The target is a bacterial four-helix bundle protein, possibly one domain of a longer chain. Its site is a mostly helical face that mixes hydrophobic patches with polar and charged side chains.

Target sequence: MKNFRTYQLAISFNREAAKLKLPAYLKDQLQRAAASIALNLAEGAGRFGRKDQRRFFNIALASLRECQAVLDLHSVENSPLKELADTLGAHLYKLMQAC

Starting minibinder, 94 residues: DDDRVFEVRKRIIKEDKKGFVRVKVEIEDKGDDKSRLDLLGNLVAALAKIIRNEFPDSKIEEYEFDEKKRKATLVLNVKKDDVEDIFELFKLLE

Modelled complex:
Amino acid sequence: MKNFRTYQLAISFNREAAKLKLPAYLKDQLQRAAASIALNLAEGAGRFGRKDQRRFFNIALASLRECQAVLDLHSVENSPLKELADTLGAHLYKLMQAC
Amino acid sequence: DDDRVFEVRKRIIKEDKKGFVRVKVEIEDKGDDKSRLDLLGNLVAALAKIIRNEFPDSKIEEYEFDEKKRKATLVLNVKKDDVEDIFELFKLLE
Repeated sequence: MKNFRTYQLAISFNREAAKLKLPAYLKDQLQRAAASIALNLAEGAGRFGRKDQRRFFNIALASLRECQAVLDLHSVENSPLKELADTLGAHLYKLMQAC
Repeated sequence: DDDRVFEVRKRIIKEDKKGFVRVKVEIEDKGDDKSRLDLLGNLVAALAKIIRNEFPDSKIEEYEFDEKKRKATLVLNVKKDDVEDIFELFKLLE
């Protein structure tokens, strides 16, 4: 259950990101990148071998950075979604370091 | 909730005396575009993987994805003690 909080954060981030009103191309980019976080987190958590797990967690983190770039282009203020992204990032980094 | 992305319905449909229950989860997308429908599919796939990793006694007995209704339906057989955690994961989609 070590990963449970990180799963919760990833799913919550996807839900909140889906609420954002964006031009269609940014919306598609954000939603696909956000889903990639959850998919790669889940894939990494199920893998044998720490190097293999770290690879998938690193992809999840890179996908989060893509989400953050979209949020920077869209948001001009502190938003709960940006804070959620930061929290998720800290948890993903911690998982990656533990590999 | 007025701003829900997905509507989630969860219920126990059968309990047995061996500490397992059969549960049904339905997730309906409230959007109207392909991007959102793809998101639903990807998130359900992620949740299914999470459940297999974290609840190894659980089994996904049925899965249906209805694109016209924009709805995913899962039937799971899970330990009674795990129901709350599993439902909480799906509730996060609301």

All structures and binding outcomes here are computed predictions, not measurements.

The first design makes Glu88His in the binder's second helix, where the glutamate only grazes target Gln8. Predicted affinity falls sharply. The variant has no reliable pose, which so slight a contact does not explain.

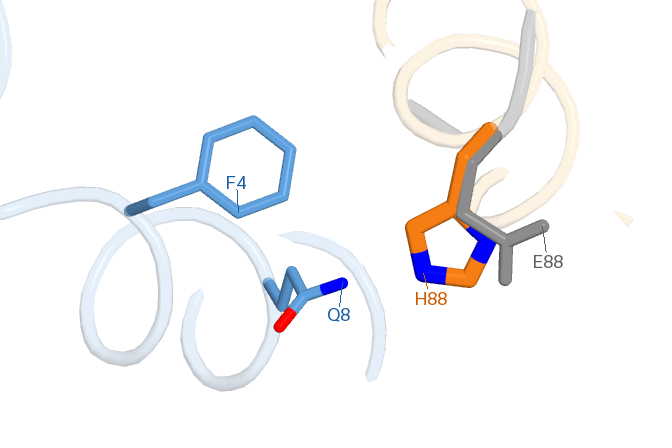
Glu88His overlaid on the parent pose near target Phe4 and Gln8, with the old side chain gray, the new one orange and target residues blue. These views use one predicted model apiece and draw its polar contacts as dashes; the text follows the consensus of the predictions, so the two can differ.

In Leu39Phe + Glu54Leu + Leu92Trp, the original residues respectively lean on target Gln31, hydrogen-bond to target Tyr7, and touch target Gln8, Ile11 and Arg15. With these introduced, binding is predicted to be badly impaired. No convincing complex forms; added bulk or the loss of a polar partner could be responsible.

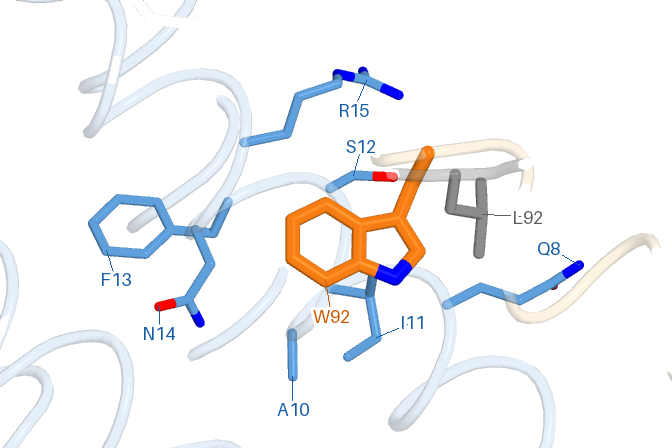
Leu92Trp overlaid on the parent pose beside target Gln8, Ile11 and Arg15.

Ala46Phe changes a first-helix residue nestled against target Ala38 and Leu39. The result is a much looser predicted binder. The ring reaches target Tyr7, Ala10, Ile11 and Ala42, but the salt bridge from binder Asp33 to target Lys27 disappears, suggesting that the bulk disturbs the wider fit.

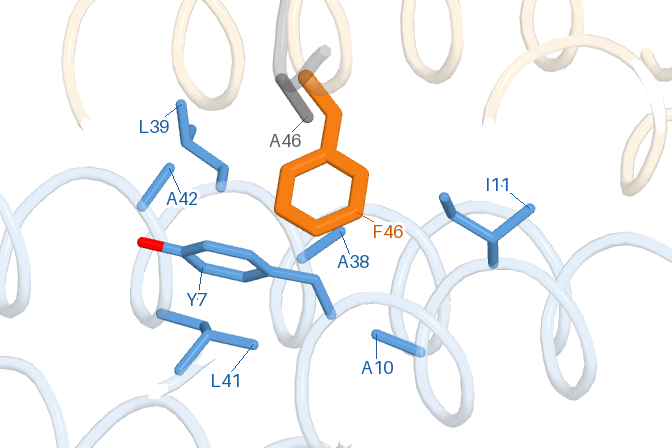
Ala46Phe among target Tyr7, Ile11, Ala38 and Ala42.

Asp3Asn alters a loop residue that forms a salt bridge with target Lys19. Computed affinity is essentially unchanged. The asparagine only brushes the lysine, so this charge pair seems to contribute little. The starting design remains the parent sequence.

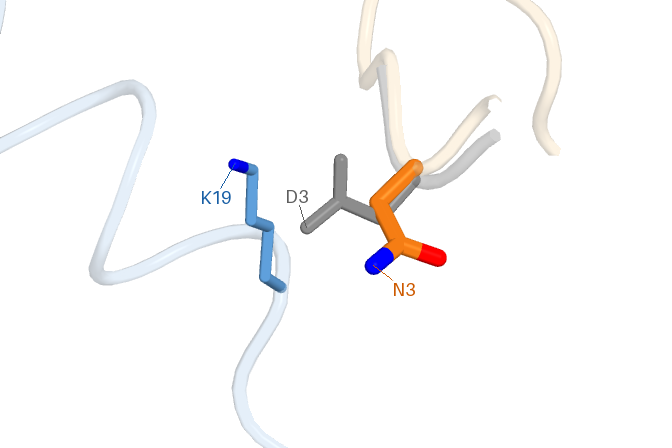
Asp3Asn beside target Lys19.

Glu94Ala changes the binder's last residue, whose backbone hydrogen-bonds to target Arg15. The predicted verdict is severe impairment. No dependable pose emerges, and the backbone contact cannot explain why, since alanine could make it too.

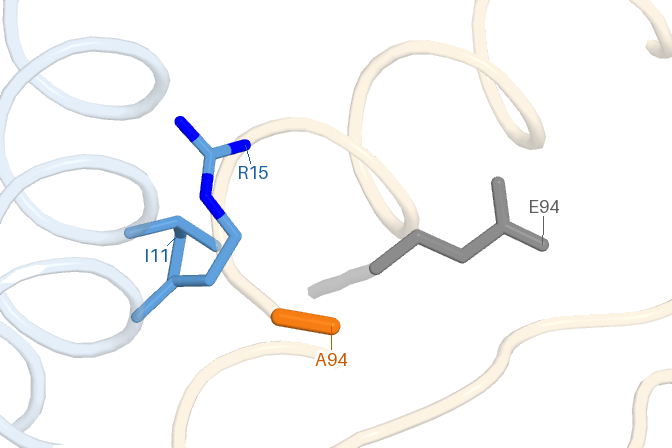
Glu94Ala overlaid on the parent pose near target Ile11 and Arg15.

Leu43Val shortens a first-helix side chain resting against target Asn14. This gives a tighter predicted binder and becomes the parent sequence. Valine keeps the contact, while binder Phe6 and Arg36 settle against target Ala18 and the Arg36 backbone bonds to target Gln31. The smaller residue probably lets the surfaces close up.

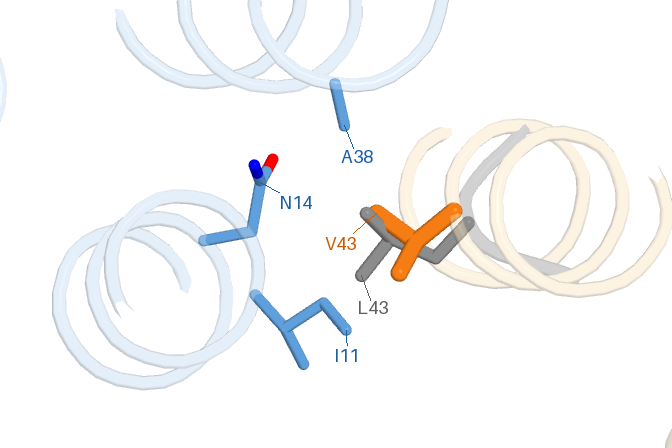
Leu43Val with target Ile11, Asn14 and Ala38.

Arg36Thr replaces a first-helix arginine that contacts target Ala18 and Gln31 and lies near target Lys27. Modelled affinity improves, and the substitution is carried forward. Threonine gives up Ala18 but keeps the backbone bond to Gln31. Elsewhere, binder Glu88 gains a hydrogen bond to target Gln8 and binder Glu94 loses its bond to target Arg15. Relief of the repulsion from Lys27 is a likely benefit.

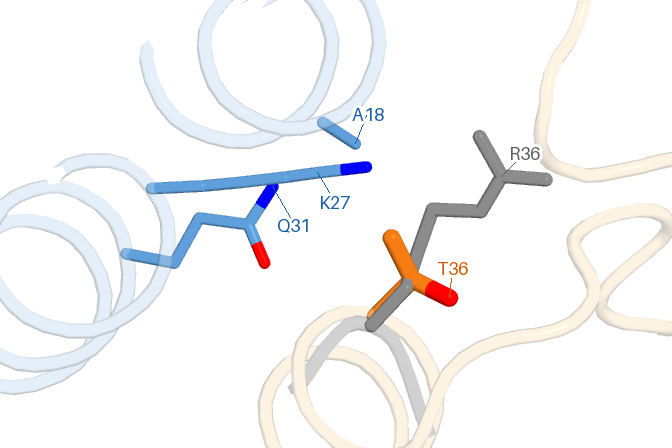
Arg36Thr with target Ala18, Lys27 and Gln31.

Thr36Gln + Lys49Arg + Leu93Val changes that threonine, a lysine touching target Ala42 and paired with target Glu43, and a leucine lying against target Ile11. Together they are expected to weaken binding greatly. With no trustworthy pose, the cause cannot be assigned to any one substitution.

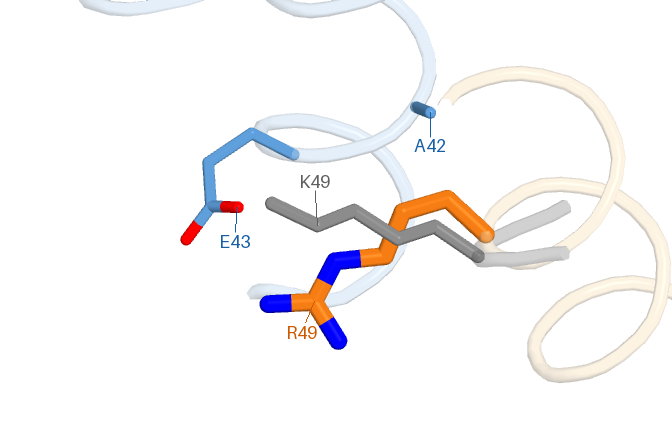
Lys49Arg overlaid on the parent pose beside target Ala42 and Glu43.

Leu39Asn makes a first-helix residue polar where it sits against target Asn14 and Gln31. The variant is predicted to bind far more loosely. Asparagine hydrogen-bonds to both, but binder Ser35 and Thr36 lose their bonds to Gln31. The new bonds apparently do not repay those losses and the missing hydrophobic surface.

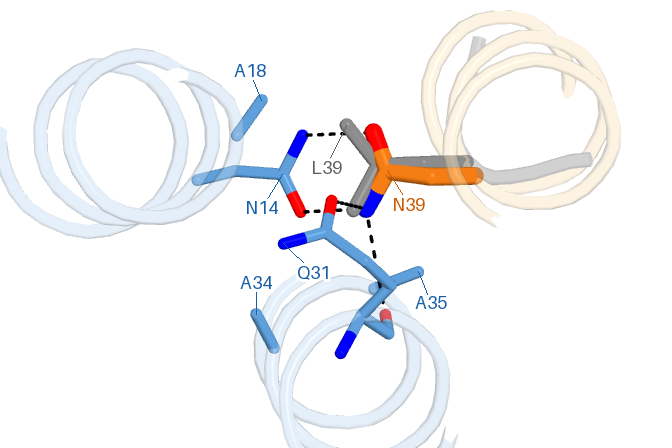
Leu39Asn among target Asn14, Ala18, Gln31 and Ala35.

In Val5Pro + Glu7Lys + Leu92Ala, the loop valine touches target Ala18 and Lys19, the strand glutamate has no lasting partner, and the second-helix leucine meets target Gln8, Ile11 and Arg15. Predicted affinity rises, and all three enter the parent sequence. Proline adds contact with Arg15, Lys7 stays clear of the target, and alanine releases Gln8 while keeping Ile11 and the backbone bond to Arg15. Binder Thr36 gains a side-chain bond to target Gln31, and binder Glu94 regains Arg15. A stiffer loop or reduced crowding may help, but their effects cannot be separated.

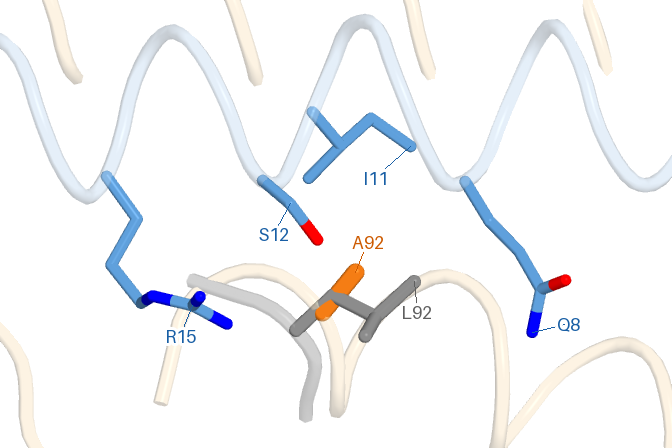
Leu92Ala with target Gln8, Ile11, Ser12 and Arg15.

Thr36Gln + Leu93Asp + Glu94Thr replaces the binder's partners for target Gln31, Ile11 and Arg15, respectively. The predicted consequence is a major loss of binding. The complex has no well-defined arrangement; a charge beside hydrophobic Ile11 is one plausible cause.

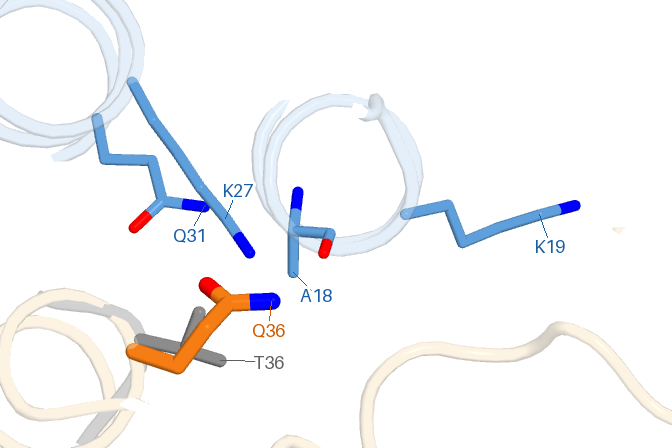
Thr36Gln overlaid on the parent pose near target Ala18, Lys27 and Gln31.

Asp3Asn + Ala45Lys + Lys49Ile changes the binder's salt-bridge partners for target Lys19 and Glu43, along with an alanine that skims target Leu39. This design is predicted to bind about as tightly as the parent sequence, which is retained. Both bridges go, while Lys45 lies along target Leu39 and Ile49 keeps target Ala42. Either the bridges matter little or the new packing compensates.

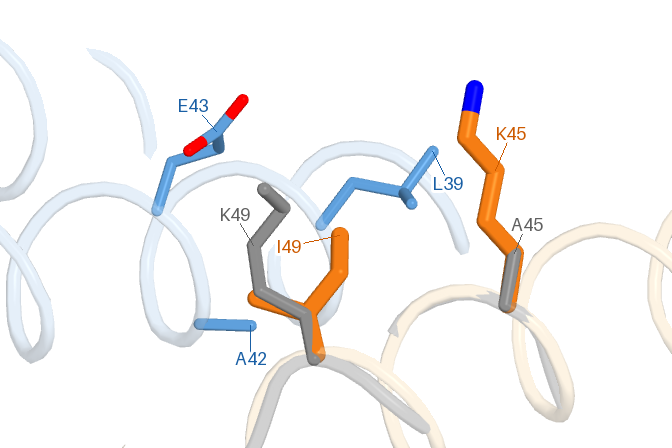
Lys49Ile and Ala45Lys with target Leu39, Ala42 and Glu43.

Leu93Lys changes only the second-helix leucine against target Ile11. Computed affinity drops steeply. No credible pose is found, probably because a charged side chain suits this hydrophobic contact poorly. The earlier designs carrying valine or aspartate here are consistent with a need for leucine's size and character.

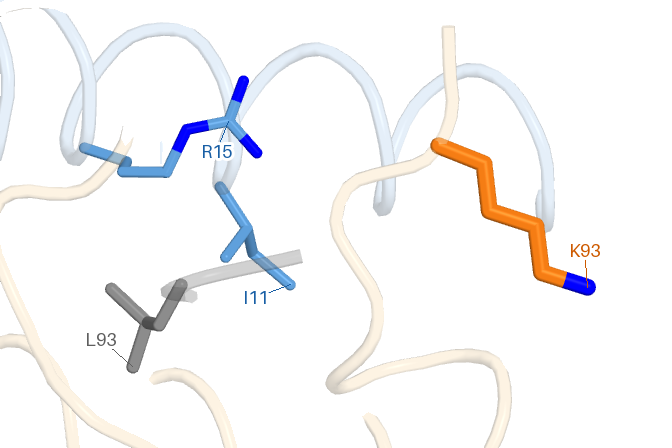
Leu93Lys overlaid on the parent pose near target Ile11 and Arg15.

Asp33Leu + Lys49Glu + Glu94Ala alters the residues that engage target Lys27, Glu43 and Arg15, respectively. Binding is expected to suffer heavily. The binder adopts a different pose, with Leu33 against target Tyr25 and neither Glu49 nor Ala94 holding a contact. Glu49 might be repelled by Glu43 in the old pose, though Glu94Ala was already damaging alone.

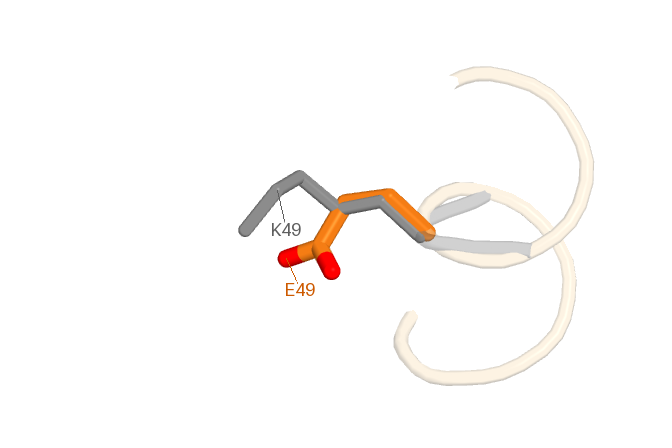
Lys49Glu, with the old binder overlaid on the new pose and no target residue near enough to draw.

Asp29Ala + Thr36Ile + Leu39Asn changes a strand residue with no regular target contact and two helix residues that hold target Gln31. The outcome is a far weaker predicted binder. Ala29 remains away from the target, while Ile36 and Asn39 make only glancing contacts. Isoleucine lacks threonine's hydrogen-bonding hydroxyl, but Leu39Asn alone could account for the decline.

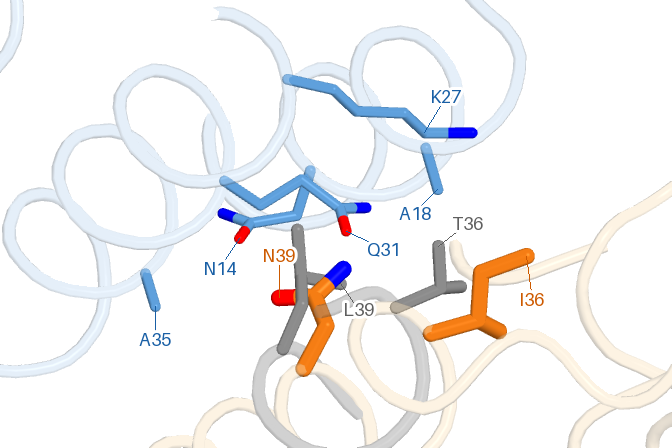
Leu39Asn and Thr36Ile near target Asn14, Ala18, Gln31 and Ala35.

Ala46Ile returns to the alanine facing target Ala38 and Leu39. Modelled affinity is greatly reduced. Isoleucine also reaches target Ala35, but the pose shifts and binder Pro5 leaves target Arg15, Ala18 and Lys19. As with phenylalanine, there seems to be too little room.

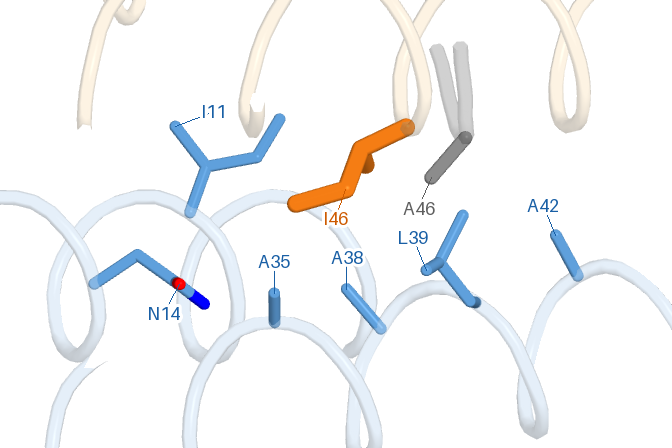
Ala46Ile among target Ala35, Ala38 and Leu39.

Leu39His puts a polar ring in place of the binder leucine against target Asn14 and Gln31. With it, the prediction is for much poorer binding. Histidine bonds to the Asn14 backbone and reaches target Ala18, but binder Thr36 loses its bonds to Gln31. Like asparagine, it appears to gain polar contacts at its neighbors' expense.

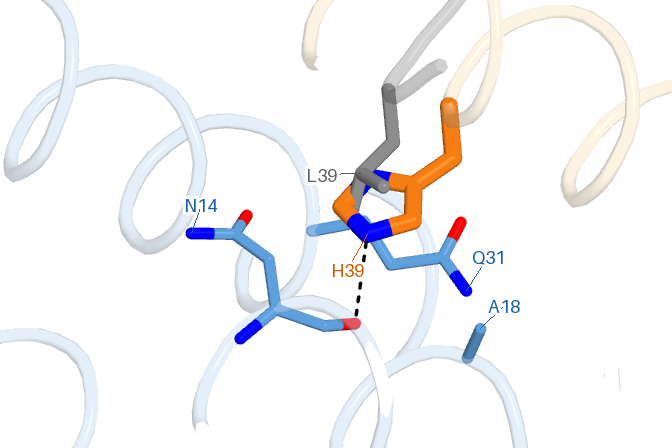
Leu39His with target Asn14, Ala18 and Gln31.

The best design overall combines Val5Pro + Glu7Lys + Arg36Thr + Leu43Val + Leu92Ala. It has a confidently modelled interface and far better predicted binding than the start.

Final sequence: DDDRPFKVRKRIIKEDKKGFVRVKVEIEDKGDDKSTLDLLGNVVAALAKIIRNEFPDSKIEEYEFDEKKRKATLVLNVKKDDVEDIFELFKALE

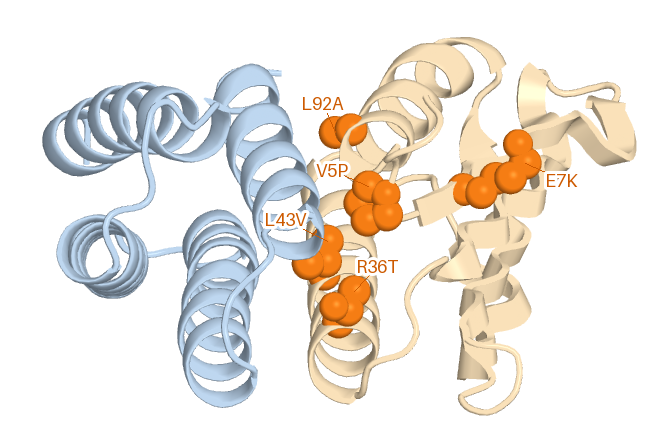
The final complex, with the target pale blue, the binder pale orange and the substituted side chains as orange spheres.

The predictions favor a close fit made with modest side chains. On the binder's first helix, they favor leucine at 39 against target Asn14 and Gln31, valine at 43 against Asn14, and alanine at 46 against target Ala38 and Leu39. Position 36 does well with a short, uncharged hydrogen-bonding residue beside target Gln31 and Lys27. Target Ile11 is covered by binder Leu47, Leu89, Ala92 and Leu93, of which Leu93 appears especially sensitive. Binder Glu88 and Glu94 are best kept, although their contacts do not show why.

The salt bridges from binder positions 3 and 49 look negotiable, and Pro5, Lys7 and Ala92 are supported only as a set. What the predictions discourage is bulk at 46, polar residues at 39, charge at 93, and a positive side chain next to target Lys27.